# Shaping an antibody against the CI repressor

The binder covers a patch of short helices and connecting loops on the CI repressor from Hyphomicrobiales. Small side chains, a leucine and a glutamine make up much of this surface, with arginines on its flanks. The binder is an antibody Fv.

Target sequence: MSTEPLPLTLVFKQAGSASELARRLKITPSAVLQWDKVPPTRVLEVERITGVSRHLLRPDIFGARPIEGVSA

Starting design: VH: EVQLVQSGAEVKKPGSSVKVSCKASGYTFTDYAISWVRQAPGQGLEWMGEIDPEHGTAYYAQKFQGRVTITADESTSTAYMELSSLRSEDTAVYYCARLRSSYYDDPSYWGQGTLVTVSS VL: NFMLTQPHSVSESPGKTVTISCTRSSGSITDASVQWYQQRPGSAPTTVIYRSSNRPSGVPDRFSGSIDSSSNSASLTISGLKTEDEADYYCQSVDDDLDELVFGGGTKLTVL

Folding the sequences together gives this model.
Amino acid sequence: MSTEPLPLTLVFKQAGSASELARRLKITPSAVLQWDKVPPTRVLEVERITGVSRHLLRPDIFGARPIEGVSA
Amino acid sequence: EVQLVQSGAEVKKPGSSVKVSCKASGYTFTDYAISWVRQAPGQGLEWMGEIDPEHGTAYYAQKFQGRVTITADESTSTAYMELSSLRSEDTAVYYCARLRSSYYDDPSYWGQGTLVTVSS
Amino acid sequence: NFMLTQPHSVSESPGKTVTISCTRSSGSITDASVQWYQQRPGSAPTTVIYRSSNRPSGVPDRFSGSIDSSSNSASLTISGLKTEDEADYYCQSVDDDLDELVFGGGTKLTVL
Repeated sequence: MSTEPLPLTLVFKQAGSASELARRLKITPSAVLQWDKVPPTRVLEVERITGVSRHLLRPDIFGARPIEGVSA
Repeated sequence: EVQLVQSGAEVKKPGSSVKVSCKASGYTFTDYAISWVRQAPGQGLEWMGEIDPEHGTAYYAQKFQGRVTITADESTSTAYMELSSLRSEDTAVYYCARLRSSYYDDPSYWGQGTLVTVSS
Repeated sequence: NFMLTQPHSVSESPGKTVTISCTRSSGSITDASVQWYQQRPGSAPTTVIYRSSNRPSGVPDRFSGSIDSSSNSASLTISGLKTEDEADYYCQSVDDDLDELVFGGGTKLTVL
């Protein structure tokens, strides 16, 4: 079952829309609208524009976010 | 309902230019990009570029950079694609399209196509 | 930049199942969603799969899409083939480096 990834939903919301994000990144709106995940070369700029953490956007590249609620 | 209606077929000589129109109706024109895709006879689909009508910002496939100009007229809800320095290999059906968004779950809509024939 | 490679043609009998492959030459097939388009002769393309595995409203559930990361490919599978499925099929993805839409070369499906 395919669902929209949570990071892209948040990214587009924080940018205002996918098209607005595309405009800020200076790339084609159709390209952004067809991402499955934020491309590696764009992660840091997307983080800067939207405030969405690189660790949420691409944990496979930047590692997972710190987890709250650790023992002792 | 959403419609994209294109201008009629054209016959052109090599070295000339062609400008194809795409009139949109049934939706807010500035809300969606319009792509241009061509298809040579018996061949596959080839993306040429697109326009963001809200800001008039056009984006071009590298292959066509320098030969194609894509514009939009918000007042008439019409996008245009102009291809210059025509060659025989530019003979194709040219489509405008509002492509499906992977995110917004919107349908795609395509114009009926415009045959451009380049012959000497 | 990359290419999307499809077989030139496939054929199969009515009622059977066919799979059309779409292999990405460089970079990962998972970097962007894959769309599949059906084009019948004389008509504009229509979408049969978006976001790699989703069907638009009105597309029969015998059409399915999948991704195989190990072969760096996408697949369109059509089960219960009908004669009306005879068409050209194109995969499409996005080139992150050029920010361009890339179509596969197309596959002619013949239903015999």

All structures and outcomes here are computed predictions, untested by experiment. H: and L: mark the binder's heavy and light chains, and unprefixed residues are the target's. Numbering is sequential along each chain. Each trial modifies the template, the best design so far, which is replaced only when a variant ranks higher.

## The target's N-terminal edge

Problem: L:R51 lies against E4 and hydrogen-bonds to the T3 backbone. What does L:R51Q do?

Solution: The ranking is essentially unchanged. Glutamine finds no lasting contact, suggesting that the arginine's interactions are dispensable.

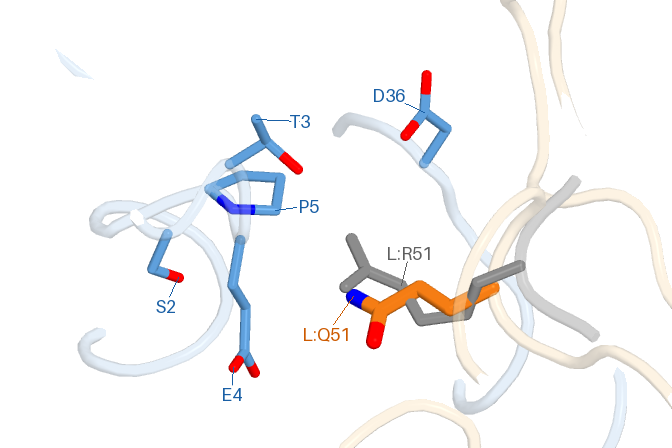
L:R51Q near T3 and E4, with the old side chain gray, the new one orange and target residues blue. Dashes in these pictures mark polar contacts in a single prediction; the description keeps to bonds found in a majority of the models.

Problem: H:Y103 rests on E4, T9 and F12, while L:S33 hydrogen-bonds to the Q34 backbone. How does H:Y103H + L:S33Y fare?

Solution: It ranks about level with the template. Histidine loses steady contact, but L:Y33 keeps the backbone pairing and covers Q34, W35 and D36. Nearby, L:T30 gains a hydrogen bond to K37, and L:D31 to D36. Gains may offset losses.

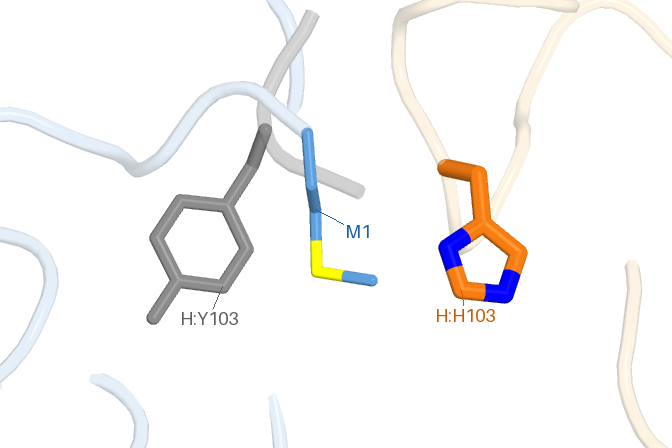
H:Y103H near M1, with the old binder laid onto the new pose.

## Around T28, P29 and S30

Problem: H:E50 sits against T28 and hydrogen-bonds to the side chain and backbone of S30. What follows from H:E50V?

Solution: Predicted binding is far weaker, and the complex cannot be modelled reliably. Valine's short, nonpolar side chain cannot make those bonds, which is the likely cause.

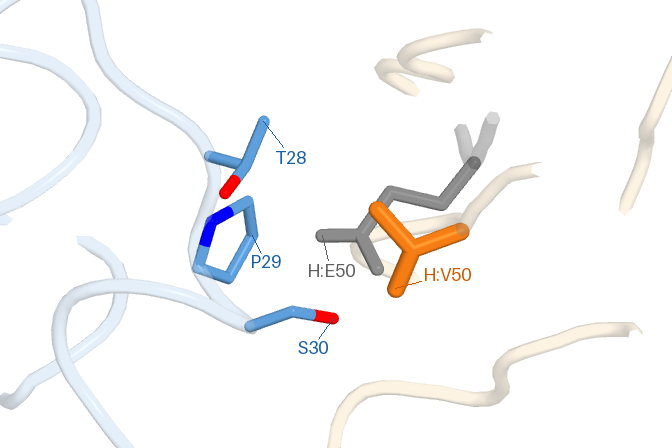
H:E50V beside T28, P29 and S30.

Problem: H:Y59 lies across I27, T28 and P29, and L:Q92 hydrogen-bonds to Q34. What about H:Y59V + L:Q92D?

Solution: The pair ranks far worse, with no dependable placement. Valine offers less surface than an aromatic ring, and aspartate replaces a neutral amide with a shorter, charged group. Either could be responsible.

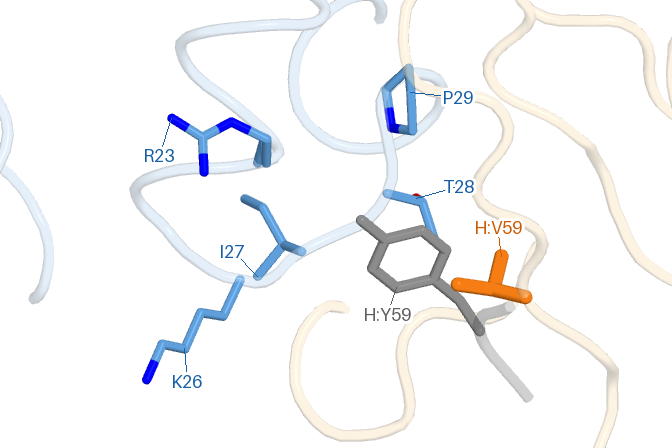
H:Y59V beside I27, T28 and P29.

## The surrounding binder loops

Problem: H:Y103 touches E4, T9 and F12, and L:R51 touches T3 and E4. Where does H:Y103L + L:R51N rank?

Solution: It roughly ties with the template. Leucine settles against L8, T9 and F12, while asparagine makes no persistent contact. This partly hydrophobic patch apparently does not require tyrosine.

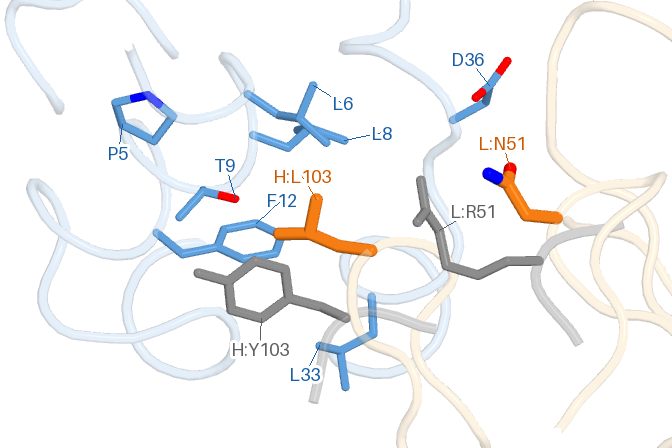
H:Y103L + L:R51N with L8, T9 and F12.

Problem: In CDR-L3, L:D96 contacts P39 and L:L101 contacts S30. What is the effect of L:D96E + L:L101V?

Solution: The variant is expected to be a weaker binder, and its position on the target is uncertain. Both changes preserve chemical character, so side-chain length or shape may matter at one or both sites.

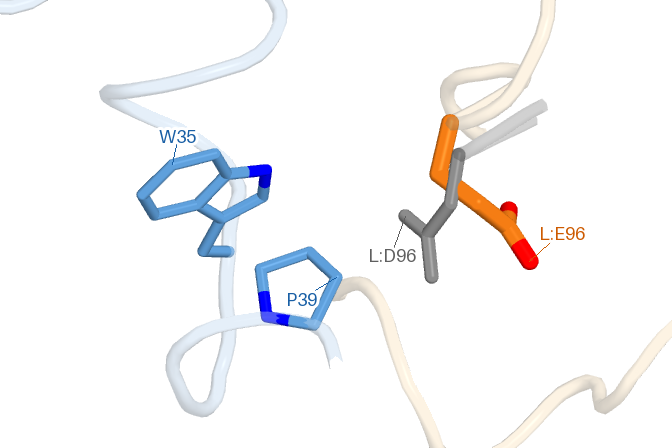
L:D96E near W35 and P39.

Problem: Neither H:D52 nor L:N54 touches the target consistently. How does H:D52P + L:N54V compare?

Solution: It ranks lower and yields no trustworthy complex. Direct contacts do not explain this, though proline might distort CDR-H2.

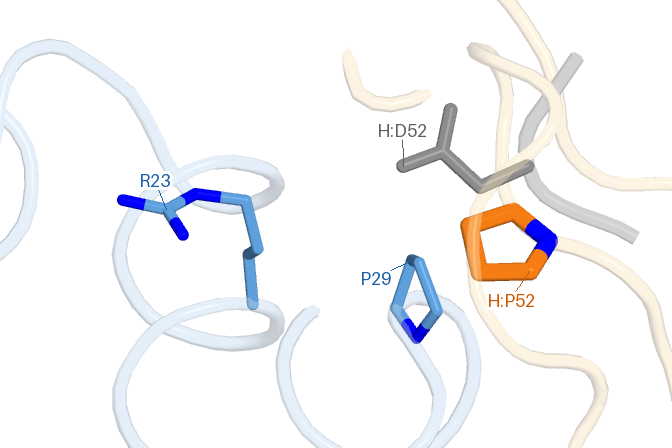
H:D52P near R23 and P29.

## CDR-H2 facing S30 and R23

Problem: H:E50 hydrogen-bonds to S30, and H:H55 touches and hydrogen-bonds to R23. What happens with H:E50Y + H:H55Y?

Solution: The calculation strongly disfavors it and settles on no clear binding mode. A bulky ring may fit poorly beside S30, although the second tyrosine could contribute.

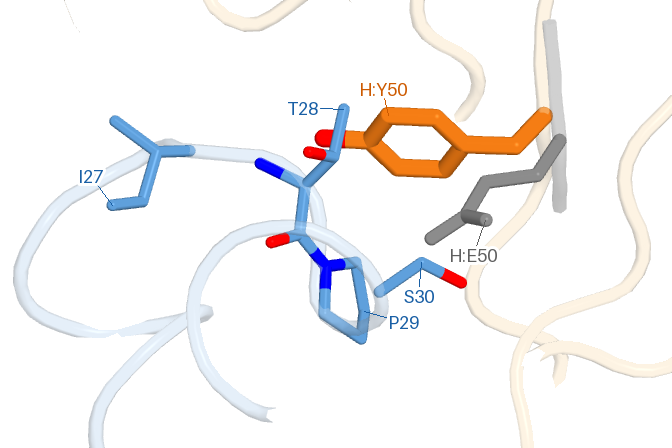
H:E50Y near T28 and S30, with the variant laid onto the earlier design's pose.

Problem: What if H:E50H alone replaces the glutamate facing T28 and S30?

Solution: The variant ranks far lower, and its placement is unreliable. Histidine can form hydrogen bonds, so polarity alone seems insufficient. Together, the replacements suggest that S30 suits the reach and geometry of glutamate's carboxylate.

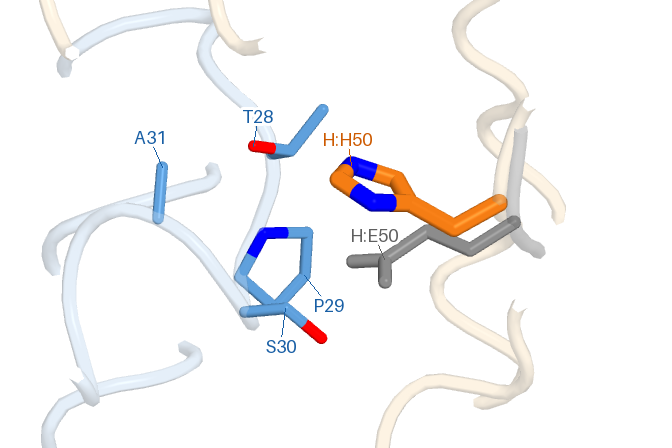
H:E50H near T28 and S30, with the variant laid onto the earlier design's pose.

## Around P39 and R42

Problem: L:A32 grazes Q34 and D36, and L:D96 rests on P39. What comes of L:A32N + L:D96N?

Solution: This ranks better and becomes the template. L:N32 additionally brushes W35, while L:N96 stays on P39. Such similar contacts explain little, and neither change can be credited alone.

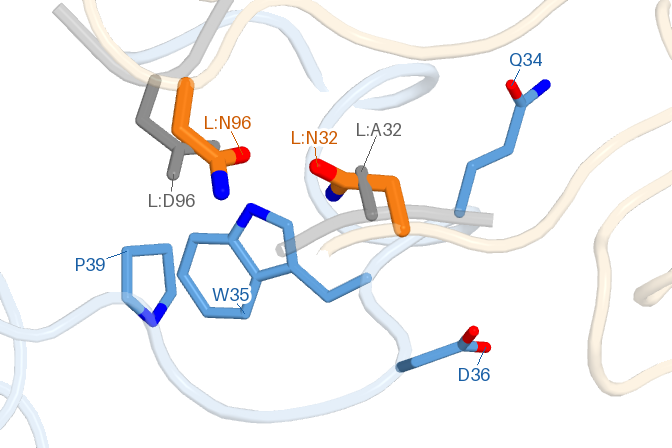
L:A32N + L:D96N with Q34, W35, D36 and P39.

Problem: L:S33 bonds to the Q34 backbone. L:D99 touches I27, hydrogen-bonds through its backbone to T28 and forms a salt bridge with R42. How does L:S33G + L:D99T fare?

Solution: Predicted binding is weaker. Glycine keeps the backbone pairing but lacks serine's hydroxyl, and threonine only skims I27 and T28. H:E50 also loses contact with P29, and L:N96 with P39. The missing salt bridge is one plausible cause.

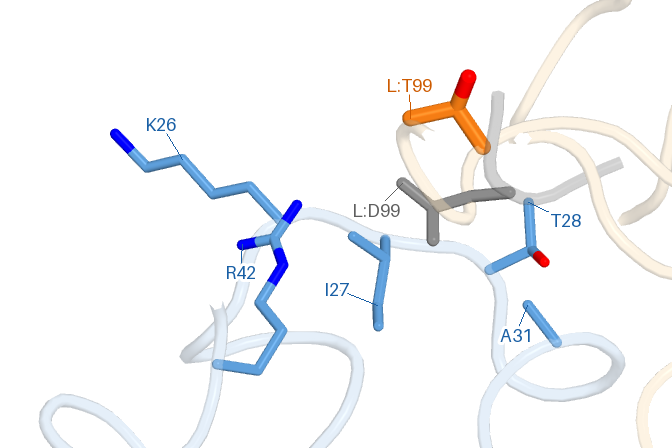
L:D99T near I27, T28 and R42.

Problem: H:Y59 covers I27 through P29, and L:D99 pairs with R42. What does H:Y59Q + L:D99Y do?

Solution: It ranks far worse. Glutamine retains I27 and T28, but both it and H:E50 lose P29. L:Y99 lies against I27 and R42, hydrogen-bonding to the latter. New contacts from H:D52 and L:N96 apparently cannot make up for the lost charge pair and packing.

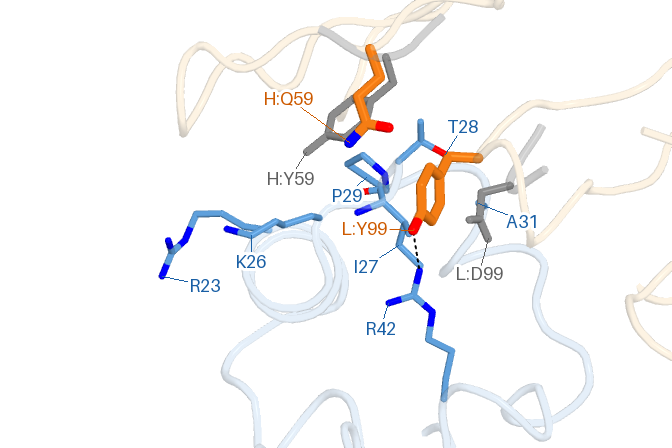
H:Y59Q + L:D99Y with I27, T28, P29 and R42.

Problem: L:N32 lightly touches Q34, W35 and D36, and L:N96 meets P39. What about L:N32S + L:N96D?

Solution: The calculation disfavors it. Serine no longer reaches W35, aspartate stays on P39, and H:Y103 and L:R51 gain contacts near the target's N-terminus. Asparagine seems preferable at one or both positions, though the contacts do not show why.

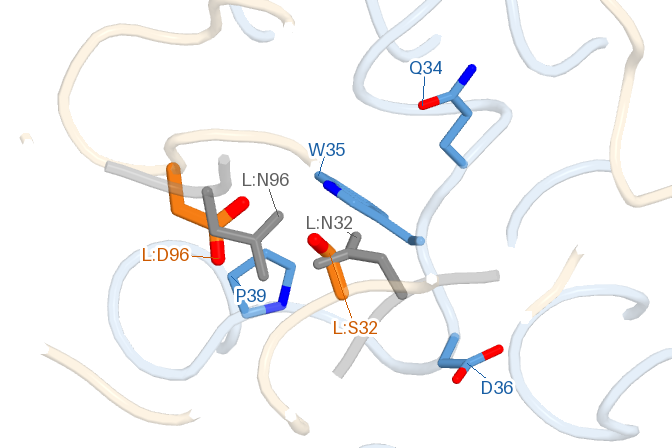
L:N32S + L:N96D with Q34, W35, D36 and P39.

## The charged flanks and Q34

Problem: H:H55 leans on R23, while L:T30 just reaches D36 and K37. Where does H:H55D + L:T30L rank?

Solution: It ranks higher, and both changes enter the template. H:D55 stays against R23, which gains a salt bridge with H:D52 and contact with H:E54. The L:L30 backbone hydrogen-bonds to K37. A more acidic loop plausibly suits the arginine, but either change may supply the benefit.

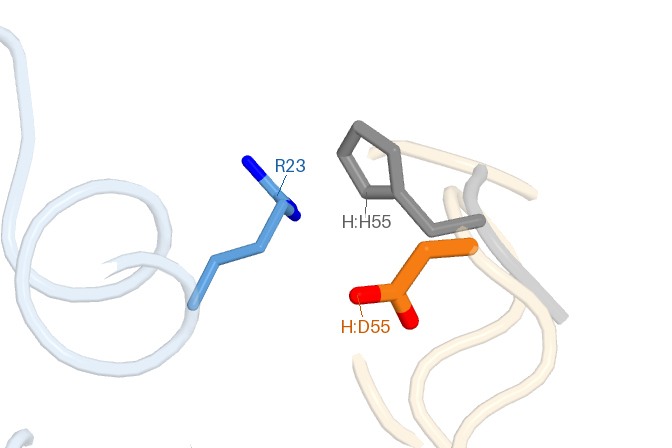
H:H55D beside R23.

Problem: L:D99 engages I27, T28 and R42. What does L:D99V do by itself?

Solution: A much weaker binder is expected. Valine touches I27 and T28, but the salt bridge and the bond to T28 disappear, as do the H:E54 contact with R23 and an H:Y103 bond to W35. The L:N96 backbone now bonds to R42, probably a poor substitute for a negative charge.

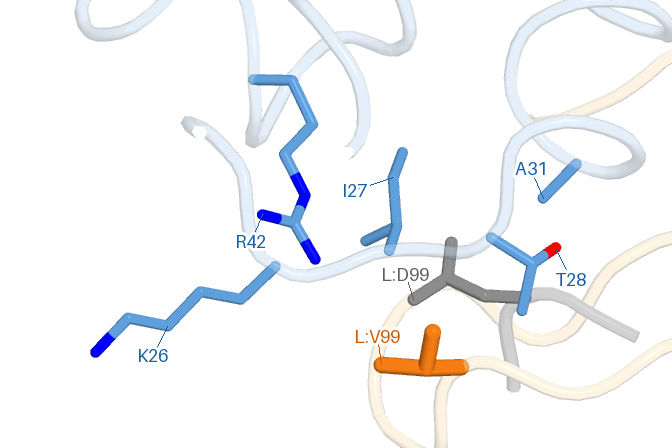
L:D99V near I27, T28 and R42.

Problem: H:R100, in CDR-H3, makes only glancing contact with Q34. What follows from H:R100P?

Solution: Predicted binding is stronger, making this the template. The proline's backbone hydrogen-bonds to Q34, and L:D31 gains backbone pairing with K37 and a salt bridge with R58, although H:Y103 loses its hold on L8 and W35. Proline may stiffen the loop in a suitable shape.

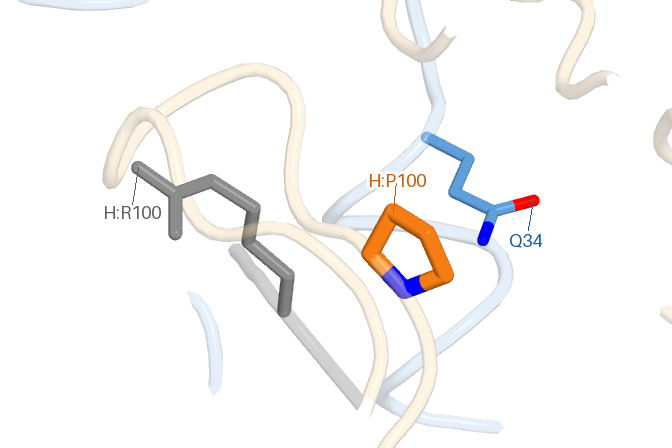
H:R100P beside Q34.

Problem: L:N32 brushes Q34 through D36, and L:D99 bonds to T28 and R42. How does L:N32S + L:D99N compare?

Solution: It is heavily disfavored by the calculation. Serine skims only Q34 and W35. L:N99 keeps I27 and hydrogen-bonds to R42 and the K26 backbone, while contacts elsewhere rearrange. Asparagine resembles aspartate without its charge, which again points to the salt bridge, though L:N32S may share the cost.

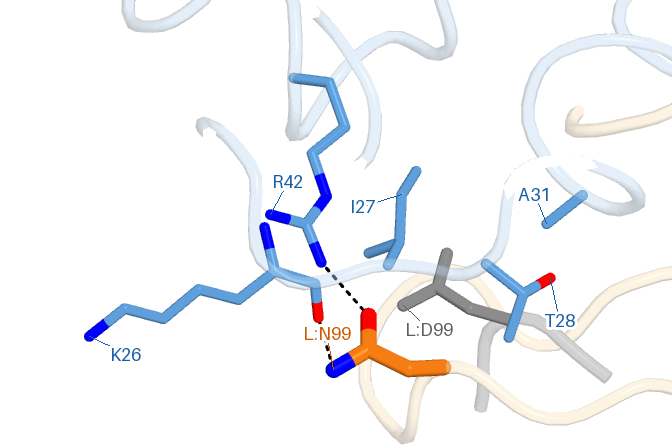
L:D99N near K26, I27, T28 and R42.

## The whole interface

The best design carries H:H55D + H:R100P + L:T30L + L:A32N + L:D96N. It ranks far better than the start, and its interface is predicted with confidence.

Final design: VH: EVQLVQSGAEVKKPGSSVKVSCKASGYTFTDYAISWVRQAPGQGLEWMGEIDPEDGTAYYAQKFQGRVTITADESTSTAYMELSSLRSEDTAVYYCARLPSSYYDDPSYWGQGTLVTVSS VL: NFMLTQPHSVSESPGKTVTISCTRSSGSILDNSVQWYQQRPGSAPTTVIYRSSNRPSGVPDRFSGSIDSSSNSASLTISGLKTEDEADYYCQSVDNDLDELVFGGGTKLTVL

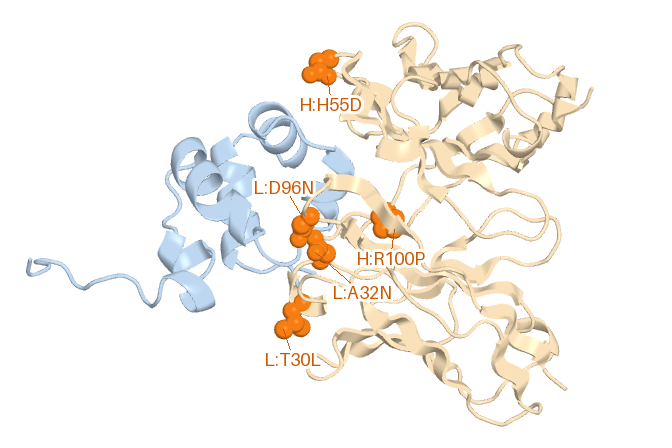
The final complex, with the target pale blue, the binder pale orange and side chains that differ from the start as orange spheres.

The predictions most clearly favor two acidic side chains: glutamate at H:50 to hydrogen-bond with S30, and aspartate at L:99 to pair with R42. Around them, the favored design keeps aromatic H:Y59 over I27 through P29, the amides L:Q35 and L:Q92 on Q34, and CDR-H3 against L33, though these contributions are not isolated.

Proline at H:100 is favored on its own. Asparagines at L:32 and L:96 are favored as a pair, as is a more acidic CDR-H2 near R23 together with leucine at L:30. H:103 and L:51 appear tolerant of substitution.

The predictions argue against replacing either key acid, even with a polar neutral residue. They also suggest caution, on the evidence of paired changes only, about shrinking H:Y59, resizing the CDR-L3 contact residues or putting proline at H:52.